# Editing a nanobody against Aliidongia gamma-glutamylcyclotransferase

The starting design is a 116-residue nanobody that lies against a mostly helical patch of gamma-glutamylcyclotransferase from Aliidongia. Every structure and binding outcome here is a computed prediction, not a measurement.

Target: MTTPRRYFAYGSNIVARQMTHRCPAARAVGHARLDGWRFRIMTRGFATIVPDPAAHVLGVVWALTPDCETALDRYEGVARSLYLKHEIPVEGFDTLVYVASDEAPGAPKPGYLEAIIAAAVERAFAPDYVAAELLPWLAR

Starting nanobody: QVQLQESGGGLVQAGGSLRLSCAASGNIDSSWLMGWYRQAPGKEREFVAGILRRRLYYADSVKGRFTISRDNAKNTVYLQMNSLKPEDTAVYYCAAFNFGGYRSYWGQGTQVTVSS

Here is the predicted structure of the unmutated complex.
């Protein structure tokens, strides 16, 4: 049985236009919540998540083809260990998640976080999540 | 291009109220995220409240006490602060973010001091 790979996006790949560009064959499955992790902007100015038992991350689950996963691995710099591949249960299903190897906090690249926030708002992510977890990083 | 000027800060007793104003000069519309951030001495700047179109965002520490609003005709954003606590003492900054733009704009800040 050929089952599409589940992928949980929490950063720029929640922006539908961008994800479609990177992975034309990927299909949005829905929105999901990943408990036990917290959103962070790391030192290179991009999104990651870090373990935090008191927190959660909202995101989008995508169904990937093998070609999509290969393209995402290249984009995420997996061969250079910029992001590492994790298998994490997301709402009960083993799910691919990219986590940056650098977890230290930094300032977002210009326009990068704004795009994530715009997508989160358009997707109707809980206002409390946007306020608590995304908007604070605009001050960095 | 865009300049933001805060006003309305000052000294107030705990339990009191203040209203901050942020007047914007330049081309801002309701599609921009307008917000208030604050910085207490020795602390990182933290998010307080934000407004985007009709959506309102609040930090947990201010929910139920602070209200953000916008007057598009006056190009001004307000922060109504009620039930003030000494912990609210900080410099309050107005900020504007264009989602499609590549820049943020910040005011110079206004001091709010809440005495016990």
């Amino acid at each position: 049985m050929t089952t599409p790979r589940r992928y949980f996006a929490y950063g720029s790949n929640i922006v539908a236009r961008q994800m479609t560009h990177r992975c034309p064959a990927a299909r949005a499955v829905g929105h999901a919540r990943l408990d036990g992790w917290r959103f962070r902007i790391m030192t290179r100015g991009f999104a990651t998540i870090v373990p935090d038992p008191a927190a959660h991350v909202l995101g989008v689950v995508w169904a990937l083809t093998p070609d999509c996963e290969t393209a995402l691995d290249r984009y995420e710099g997996v061969a250079r260990s910029l992001y590492l591949k994790h298998e994490i249960p997301v709402e009960g299903f083993d799910t691919l998640v990219y986590v940056a190897s650098d977890e230290a906090p930094g300032a977002p690249k210009p326009g990068y976080l704004e795009a994530i926030i715009a997508a989160a708002v358009e997707r109707a992510f809980a206002p409390d999540y946007v306020a608590a977890e995304l908007l604070p990083w605009l001050a960095r | 291009q865009v300049q933001l000027q805060e006003s309305g800060g000052g000294l107030v007793q705990a339990g009191g109220s203040l209203r901050l104003s942020c007047a914007a000069s330049g081309n801002i519309d309701s599609s921009w995220l307008m917000g208030w951030y604050r910085q207490a001495p020795g602390k990182e700047r933290e998010f307080v409240a934000g407004i985007l179109r009709r959506r309102l965002y609040y930090a947990d520490s201010v929910k139920g006490r602070f209200t953000i609003s916008r007057d598009n005709a006056k190009n001004t954003v307000y922060l109504q602060m009620n039930s003030l606590k000494p912990e609210d003492t900080a410099v309050y900054y107005c900020a504007a973010f264009n989602f499609g733009g590549y820049r943020s704009y910040w005011g110079q800040g206004t001091q709010v001091t809440v005495s016990s």

Numbering is sequential along each chain, not by an antibody scheme. The binder's Leu33, Phe47 and Tyr57 gather around target Leu135, whose backbone hydrogen-bonds to binder Tyr37. CDR3 meets the target's Gly111 to Ala118 stretch and Leu138, while framework Lys63 forms a salt bridge with target Asp128. All edits are to the binder, each made on the best design so far, the incumbent.

## Valine in place of Leu33

Leu33, in CDR1, rests against target Leu135. For this mutant, predicted binding worsens sharply. No reliable pose emerges; the shorter, beta-branched valine may fail to reach its nonpolar partner.

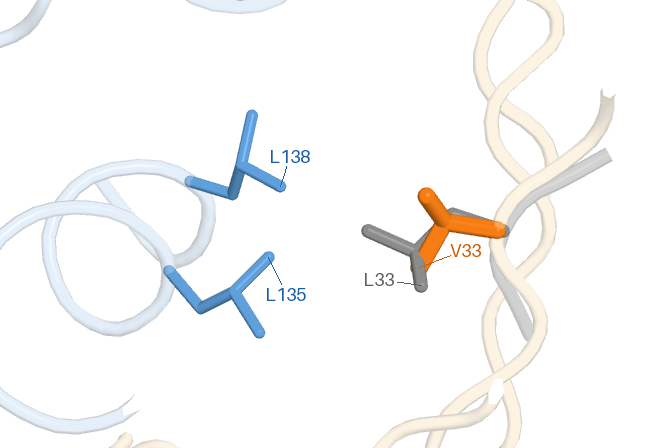
Valine in place of Leu33 near target Leu135 and Leu138, with the old side chain gray, the new one orange and the target blue. In every panel, a dashed line is a polar contact in that particular model; some don't hold up in repeat predictions, and the text doesn't count them.

## Proline in place of Tyr57, leucine in place of Phe97 and Gly101

Tyr57, in CDR2, covers target Pro127, Val130, Ala131 and Leu135. In CDR3, Phe97 meets target Leu138 and Gly101 grazes target Gly111. The mutant brings a large predicted affinity loss. Its placement is uncertain. Proline removes a broad ring and restricts the backbone, making it one plausible cause.

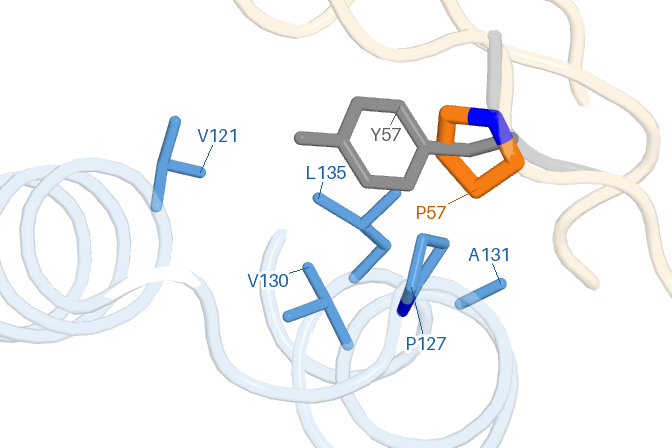
Proline in place of Tyr57, overlaid on the earlier pose near target Pro127 and Leu135.

## Valine in place of Arg55, isoleucine in place of Leu56, tyrosine in place of Phe97

Arg55 leans on target Val121, Leu56 brushes target Pro127, and Phe97 contacts target Leu138. With these edits, modelled affinity falls far below the incumbent's. Val55 now meets target Pro127, while Ile56 and Tyr97 keep their predecessors' partners. The contacts do not explain so large a drop, though tyrosine's hydroxyl may be awkward to bury.

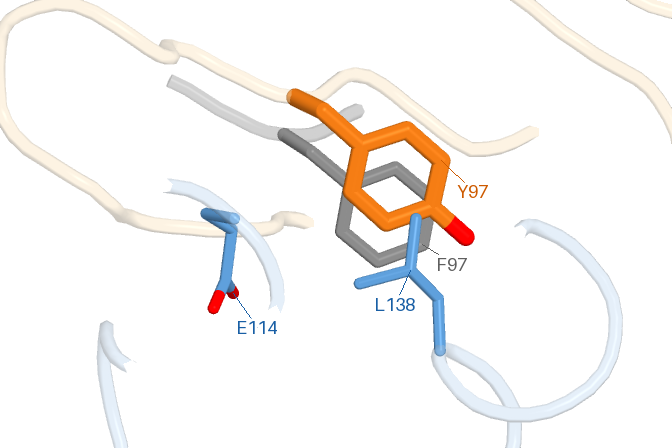
Tyrosine in place of Phe97 beside target Glu114 and Leu138.

## Valine in place of Leu33, isoleucine in place of Tyr57, tyrosine in place of Phe99

Leu33 and Tyr57 share target Leu135, and Phe99 spans target Glu114, Ile117 and Ala118. Once edited, the binder is expected to grip far more loosely than the incumbent. It finds no dependable pose. Valine at 33 is damaging alone, so this says little about the other edits.

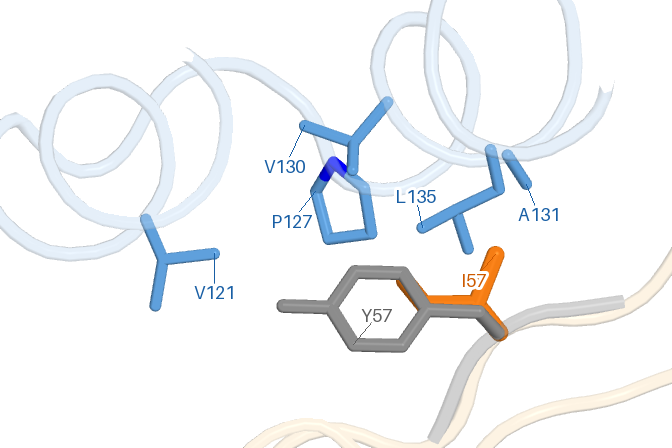
Isoleucine in place of Tyr57, overlaid on the earlier pose near target Val130 and Leu135.

## Asparagine in place of Leu56, glycine in place of Tyr57, tyrosine in place of Phe97

Leu56 skims target Pro127, at the edge of the patch under Tyr57, and Phe97 sits on target Leu138. Here predicted binding worsens greatly. The binder shifts to another pose: Asn56 and Gly57 graze target Pro53 and Ala54, while Tyr97 contacts target Trp37, His86 and Ile88, hydrogen-bonding to the histidine. Losing the ring at 57 may unseat the original arrangement.

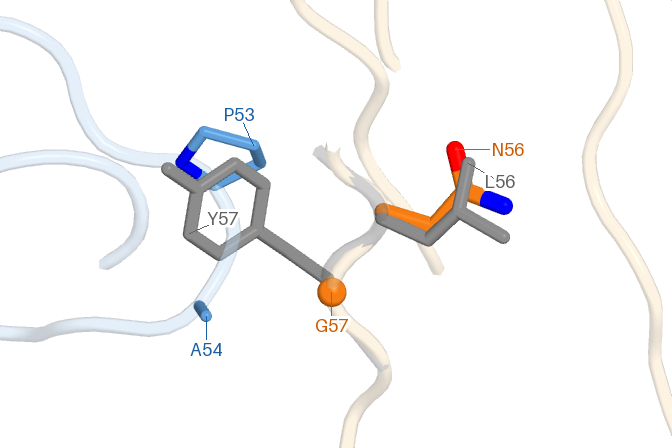
Glycine in place of Tyr57 and asparagine in place of Leu56 near target Pro53 and Ala54, with the old binder overlaid on the new pose.

## Asparagine in place of Leu52, aspartate in place of Asn98, threonine in place of Ser104

Leu52 contacts target Val121, Asn98 just reaches target Glu114, and Ser104 has no consistent partner. The mutant yields a predicted affinity gain and becomes the incumbent.

Thr104 hydrogen-bonds to target Glu114, Phe99 adds target Val121, and Tyr102 adds target Glu114 and Ala115. Asn52 only grazes target Val121, and Asp98 makes no lasting contact. A better-seated CDR3 is the likely reason, perhaps because threonine holds its hydroxyl more rigidly than serine, but no edit is isolated.

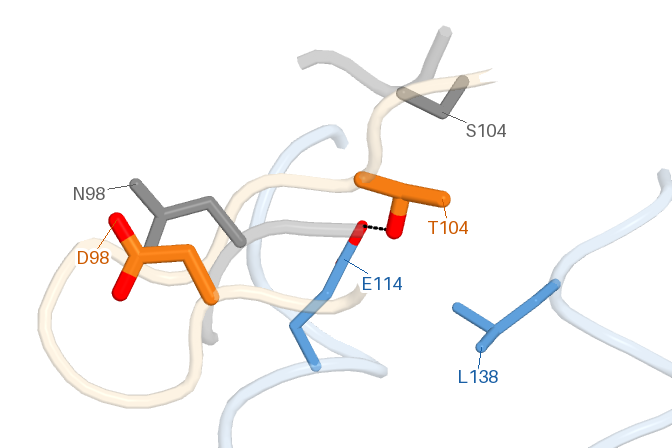
Threonine in place of Ser104 and aspartate in place of Asn98, with target Glu114 and Leu138.

## Phenylalanine in place of Tyr57, histidine in place of Tyr58, glutamine in place of Phe97, asparagine in place of Thr104

Tyr57 covers its nonpolar patch, Tyr58 brushes target Ala131, Phe97 meets target Leu138, and Thr104 bonds to target Glu114. Computed affinity drops far below the incumbent's. No trustworthy pose remains. Polar glutamine may suit a leucine partner poorly, but any of the edits could contribute.

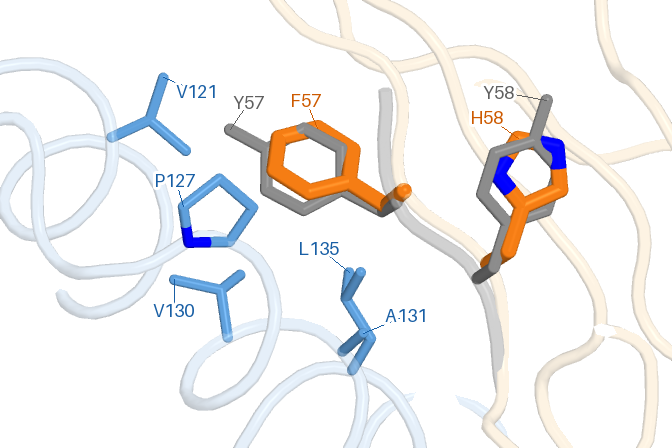
Phenylalanine in place of Tyr57 and histidine in place of Tyr58, overlaid on the earlier pose near target Pro127 and Ala131.

## Isoleucine in place of Phe97

Phe97 lies against target Leu138. Once this edit is made, the binder is predicted to grip more tightly than the incumbent, and it takes over. Ile97 keeps target Leu138 and also reaches target Glu114. A compact hydrophobic side chain seems to fit between them better than a flat ring.

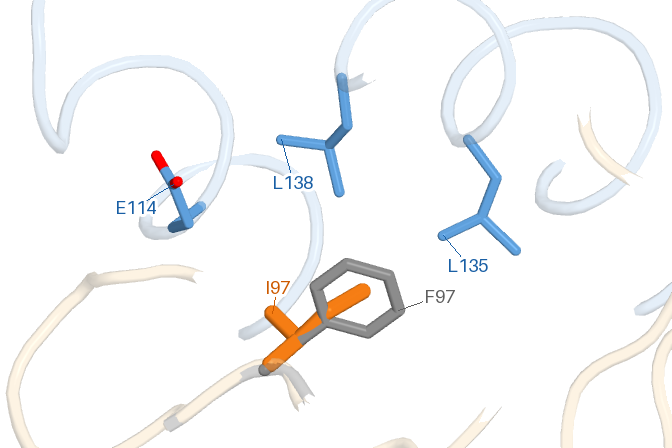
Isoleucine in place of Phe97 among target Glu114, Leu135 and Leu138.

## Threonine in place of Arg55, leucine in place of Phe99, glycine in place of Tyr102, serine in place of Thr104

Arg55 now skims target Ala124, Phe125 and Pro127. Phe99 covers target Ile117, Ala118 and Val121, Tyr102 covers target Gly111, Glu114 and Ala115, and Thr104 bonds to that glutamate. The result is rough parity in predicted affinity, so the incumbent stays.

Thr55 settles on target Pro127 and Ser104 preserves the hydrogen bond. Leu99 loses target Val121, Ile97 loses target Glu114, and Gly102 makes only faint contact. Gains and losses may cancel.

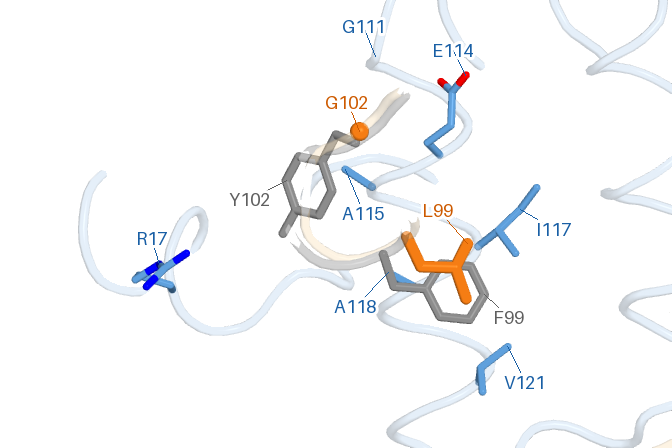
Leucine in place of Phe99 and glycine in place of Tyr102, with target Gly111, Glu114, Ile117 and Ala118.

## Asparagine in place of Tyr57, arginine in place of Tyr102, leucine in place of Arg103

Tyr57 reaches from target Pro127 to Leu135, and Tyr102 lies over target Glu114, which Arg103 grazes. For this combination, modelled binding worsens severely. The pose is unresolved; small, polar asparagine is probably a poor cover for the nonpolar patch.

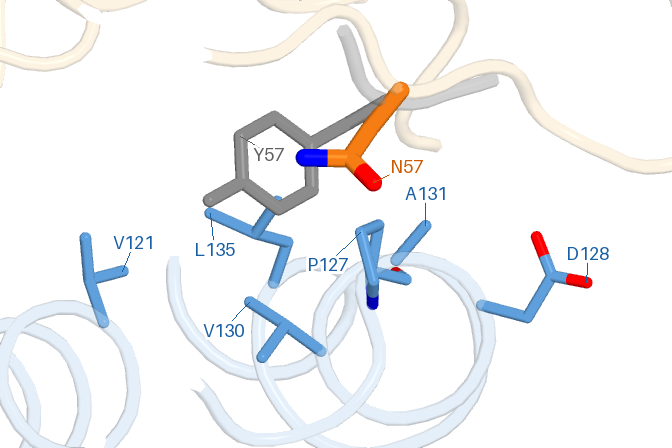
Asparagine in place of Tyr57, overlaid on the earlier pose near target Pro127, Val130 and Leu135.

## Isoleucine in place of Leu56, arginine in place of Tyr57, leucine in place of Tyr102, valine in place of Thr104

Leu56 and Tyr57 sit by target Pro127, while Tyr102 and Thr104 engage target Glu114. The mutant gives a large loss of predicted affinity. It has no credible placement. Arginine brings charge to a nonpolar surface and valine cannot make threonine's side-chain hydrogen bond, so either could be costly.

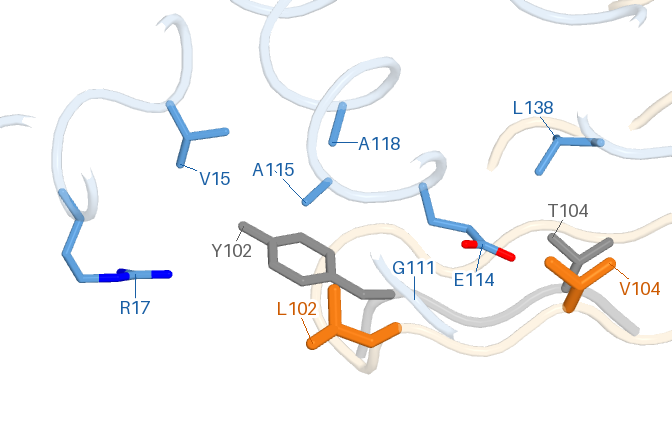
Leucine in place of Tyr102 and valine in place of Thr104, overlaid on the earlier pose near target Gly111, Glu114 and Ala115.

## Serine in place of Arg54, threonine in place of Arg55, leucine in place of Phe99, valine in place of Gly100

Arg54 and Gly100 have no regular partners, Arg55 skims the target around Pro127, and Phe99 covers target Ile117, Ala118 and Val121. With these edits, computed affinity rises above the incumbent's, and all four carry forward.

Thr55 rests on target Pro127 and Leu99 on target Ala118 and Val121, although Ile97 loses target Glu114. Ser54 and Val100 make no stable contact. Closer fit at 55 or a stiffer CDR3 might help, but the credit cannot be assigned.

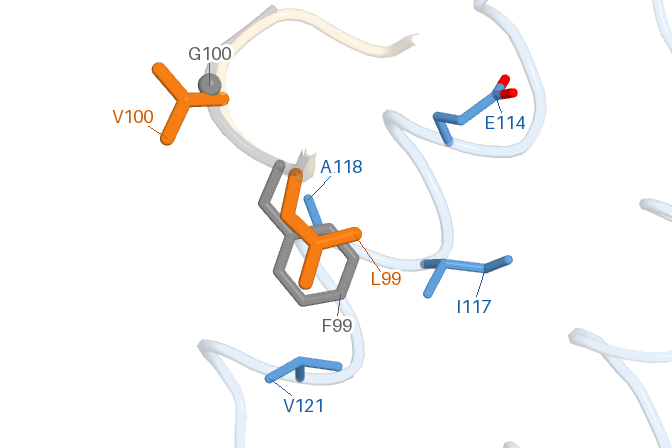
Leucine in place of Phe99 and valine in place of Gly100, with target Ile117, Ala118 and Val121.

## Asparagine in place of Tyr102

Tyr102 contacts target Gly111, Glu114 and Ala115. After this edit, the binder is expected to grip about as tightly as the incumbent, which stays. Asn102 reaches the same residues, suggesting that the ring is dispensable here.

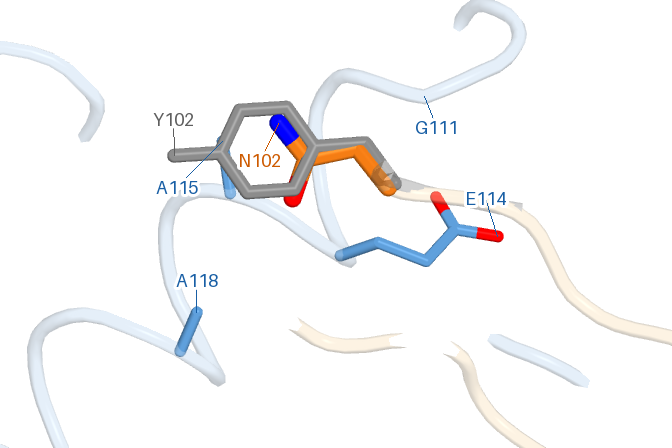
Asparagine in place of Tyr102 beside target Gly111, Glu114 and Ala115.

## Proline in place of Asn52, lysine in place of Ile97, phenylalanine in place of Tyr102

Asn52 brushes target Val121, Ile97 meets target Leu138, and Tyr102 lies by target Ala115. In this case predicted binding worsens sharply. Without a reliable pose the cause is uncertain: lysine may bury a charge, or proline may distort CDR2.

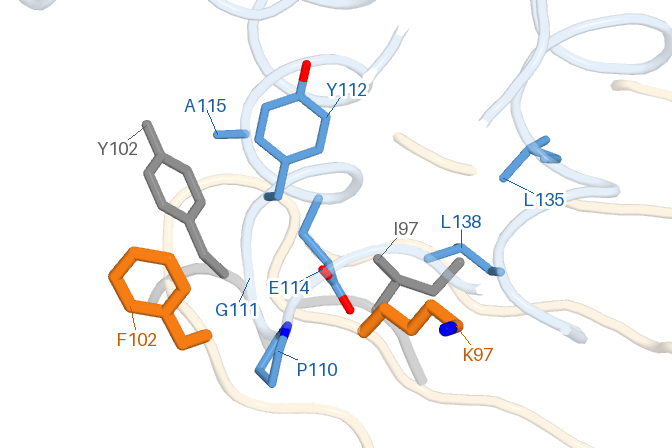
Phenylalanine in place of Tyr102 and lysine in place of Ile97, overlaid on the earlier pose near target Glu114 and Leu138.

## Tyrosine in place of Asp98 and Arg103, isoleucine in place of Leu99, aspartate in place of Tyr102

Asp98 and Arg103 graze target Glu114, Tyr102 presses against it, and Leu99 contacts target Ala118 and Val121. The mutant shows a large predicted affinity loss. Ile99 keeps only target Ala118, Asp102 keeps target Gly111 and Ala115, and the new tyrosines add little contact. Placing an acid near target Glu114 while removing an arginine may create repulsion.

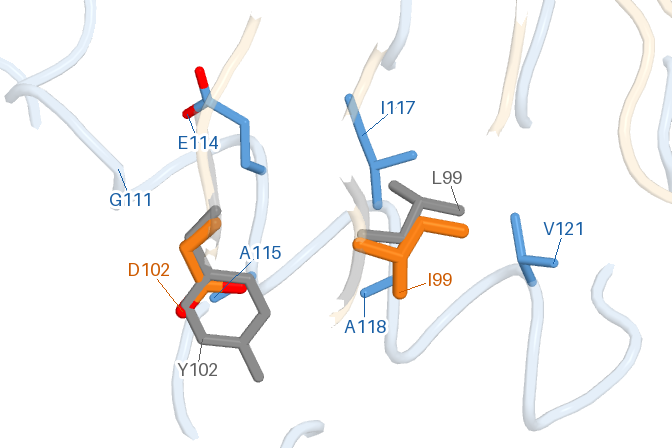
Aspartate in place of Tyr102 and isoleucine in place of Leu99, with target Glu114, Ala118 and Val121.

## Glutamate in place of Leu33, arginine in place of Tyr57, phenylalanine in place of Leu99, lysine in place of Arg103

Leu33 and Tyr57 both touch target Leu135, Leu99 meets target Ala118 and Val121, and Arg103 skims target Glu114. Modelled affinity lands far below the incumbent's. No convincing pose forms, and the new charges around target Leu135 are the likeliest cause.

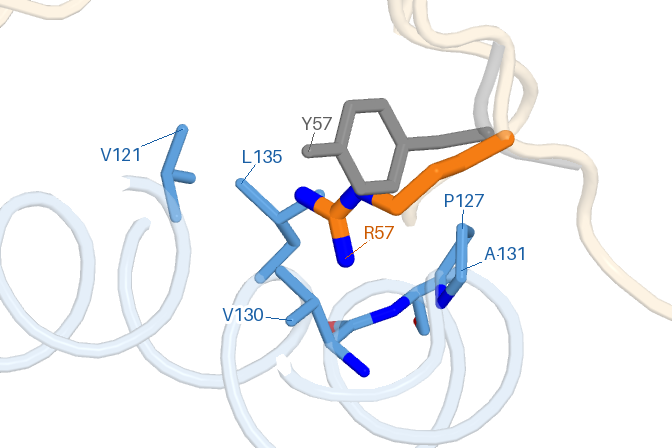
Arginine in place of Tyr57, overlaid on the earlier pose near target Ala131 and Leu135.

## Threonine in place of Leu99

Leu99 sits on target Ala118 and Val121. Once it is replaced, the predicted grip roughly matches the incumbent's, so leucine stays. Thr99 keeps target Ala118 while Asn52 picks up target Val121, perhaps compensating. The binder also loses Glu44's salt bridge to target Arg140 and Trp106's contact with target Ala139, with no evident net cost.

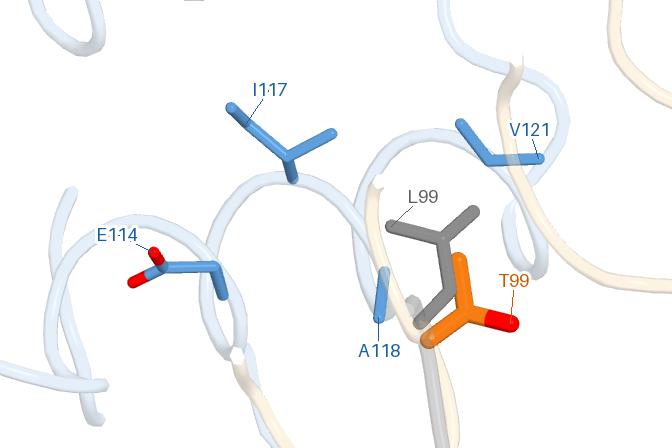
Threonine in place of Leu99 near target Ala118 and Val121.

## What this target wants

The best design is the mutant that introduces Ser54, Thr55, Leu99 and Val100, on top of the inherited Asn52, Ile97, Asp98 and Thr104. Its predicted binding is far better than the start's, and its interface is confidently modelled.

Best design: QVQLQESGGGLVQAGGSLRLSCAASGNIDSSWLMGWYRQAPGKEREFVAGINRSTLYYADSVKGRFTISRDNAKNTVYLQMNSLKPEDTAVYYCAAIDLVGYRTYWGQGTQVTVSS

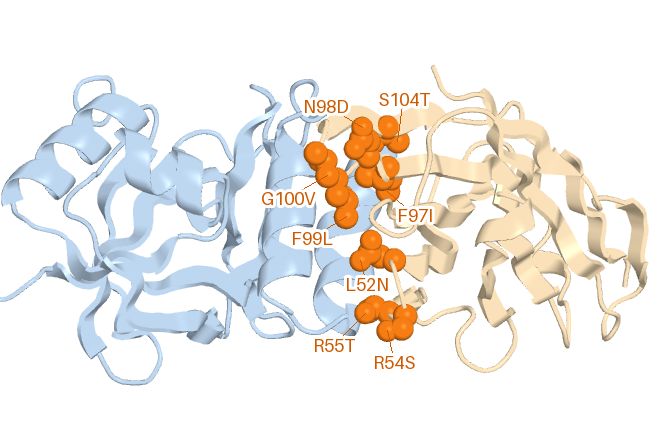
The whole complex, with the target pale blue, the binder pale orange and side chains that differ from the start as orange spheres.

The predictions favor a nonpolar cover for target Leu135, built from binder Leu33, Tyr37, Phe47 and Tyr57. Even valine at 33 is costly. Every mutant that changes Tyr57 fares far worse, though none changes it alone. Unedited framework residues complete the site, with Glu44 and Lys63 pairing with target Arg140 and Asp128, and Arg45 and Trp106 against target Ala139.

In CDR3, they favor isoleucine over phenylalanine at 97, against target Leu138. A hydroxyl at 104 for target Glu114, and threonine at CDR2 position 55 against target Pro127, look useful on the evidence of combined edits. Positions 99 and 102 are more forgiving, accepting threonine and asparagine respectively. The predictions argue against shrinking Leu33 or Tyr57 and, less directly, against charged or polar replacements at binder positions 33, 57 and 97, or an acid at 102 beside target Glu114.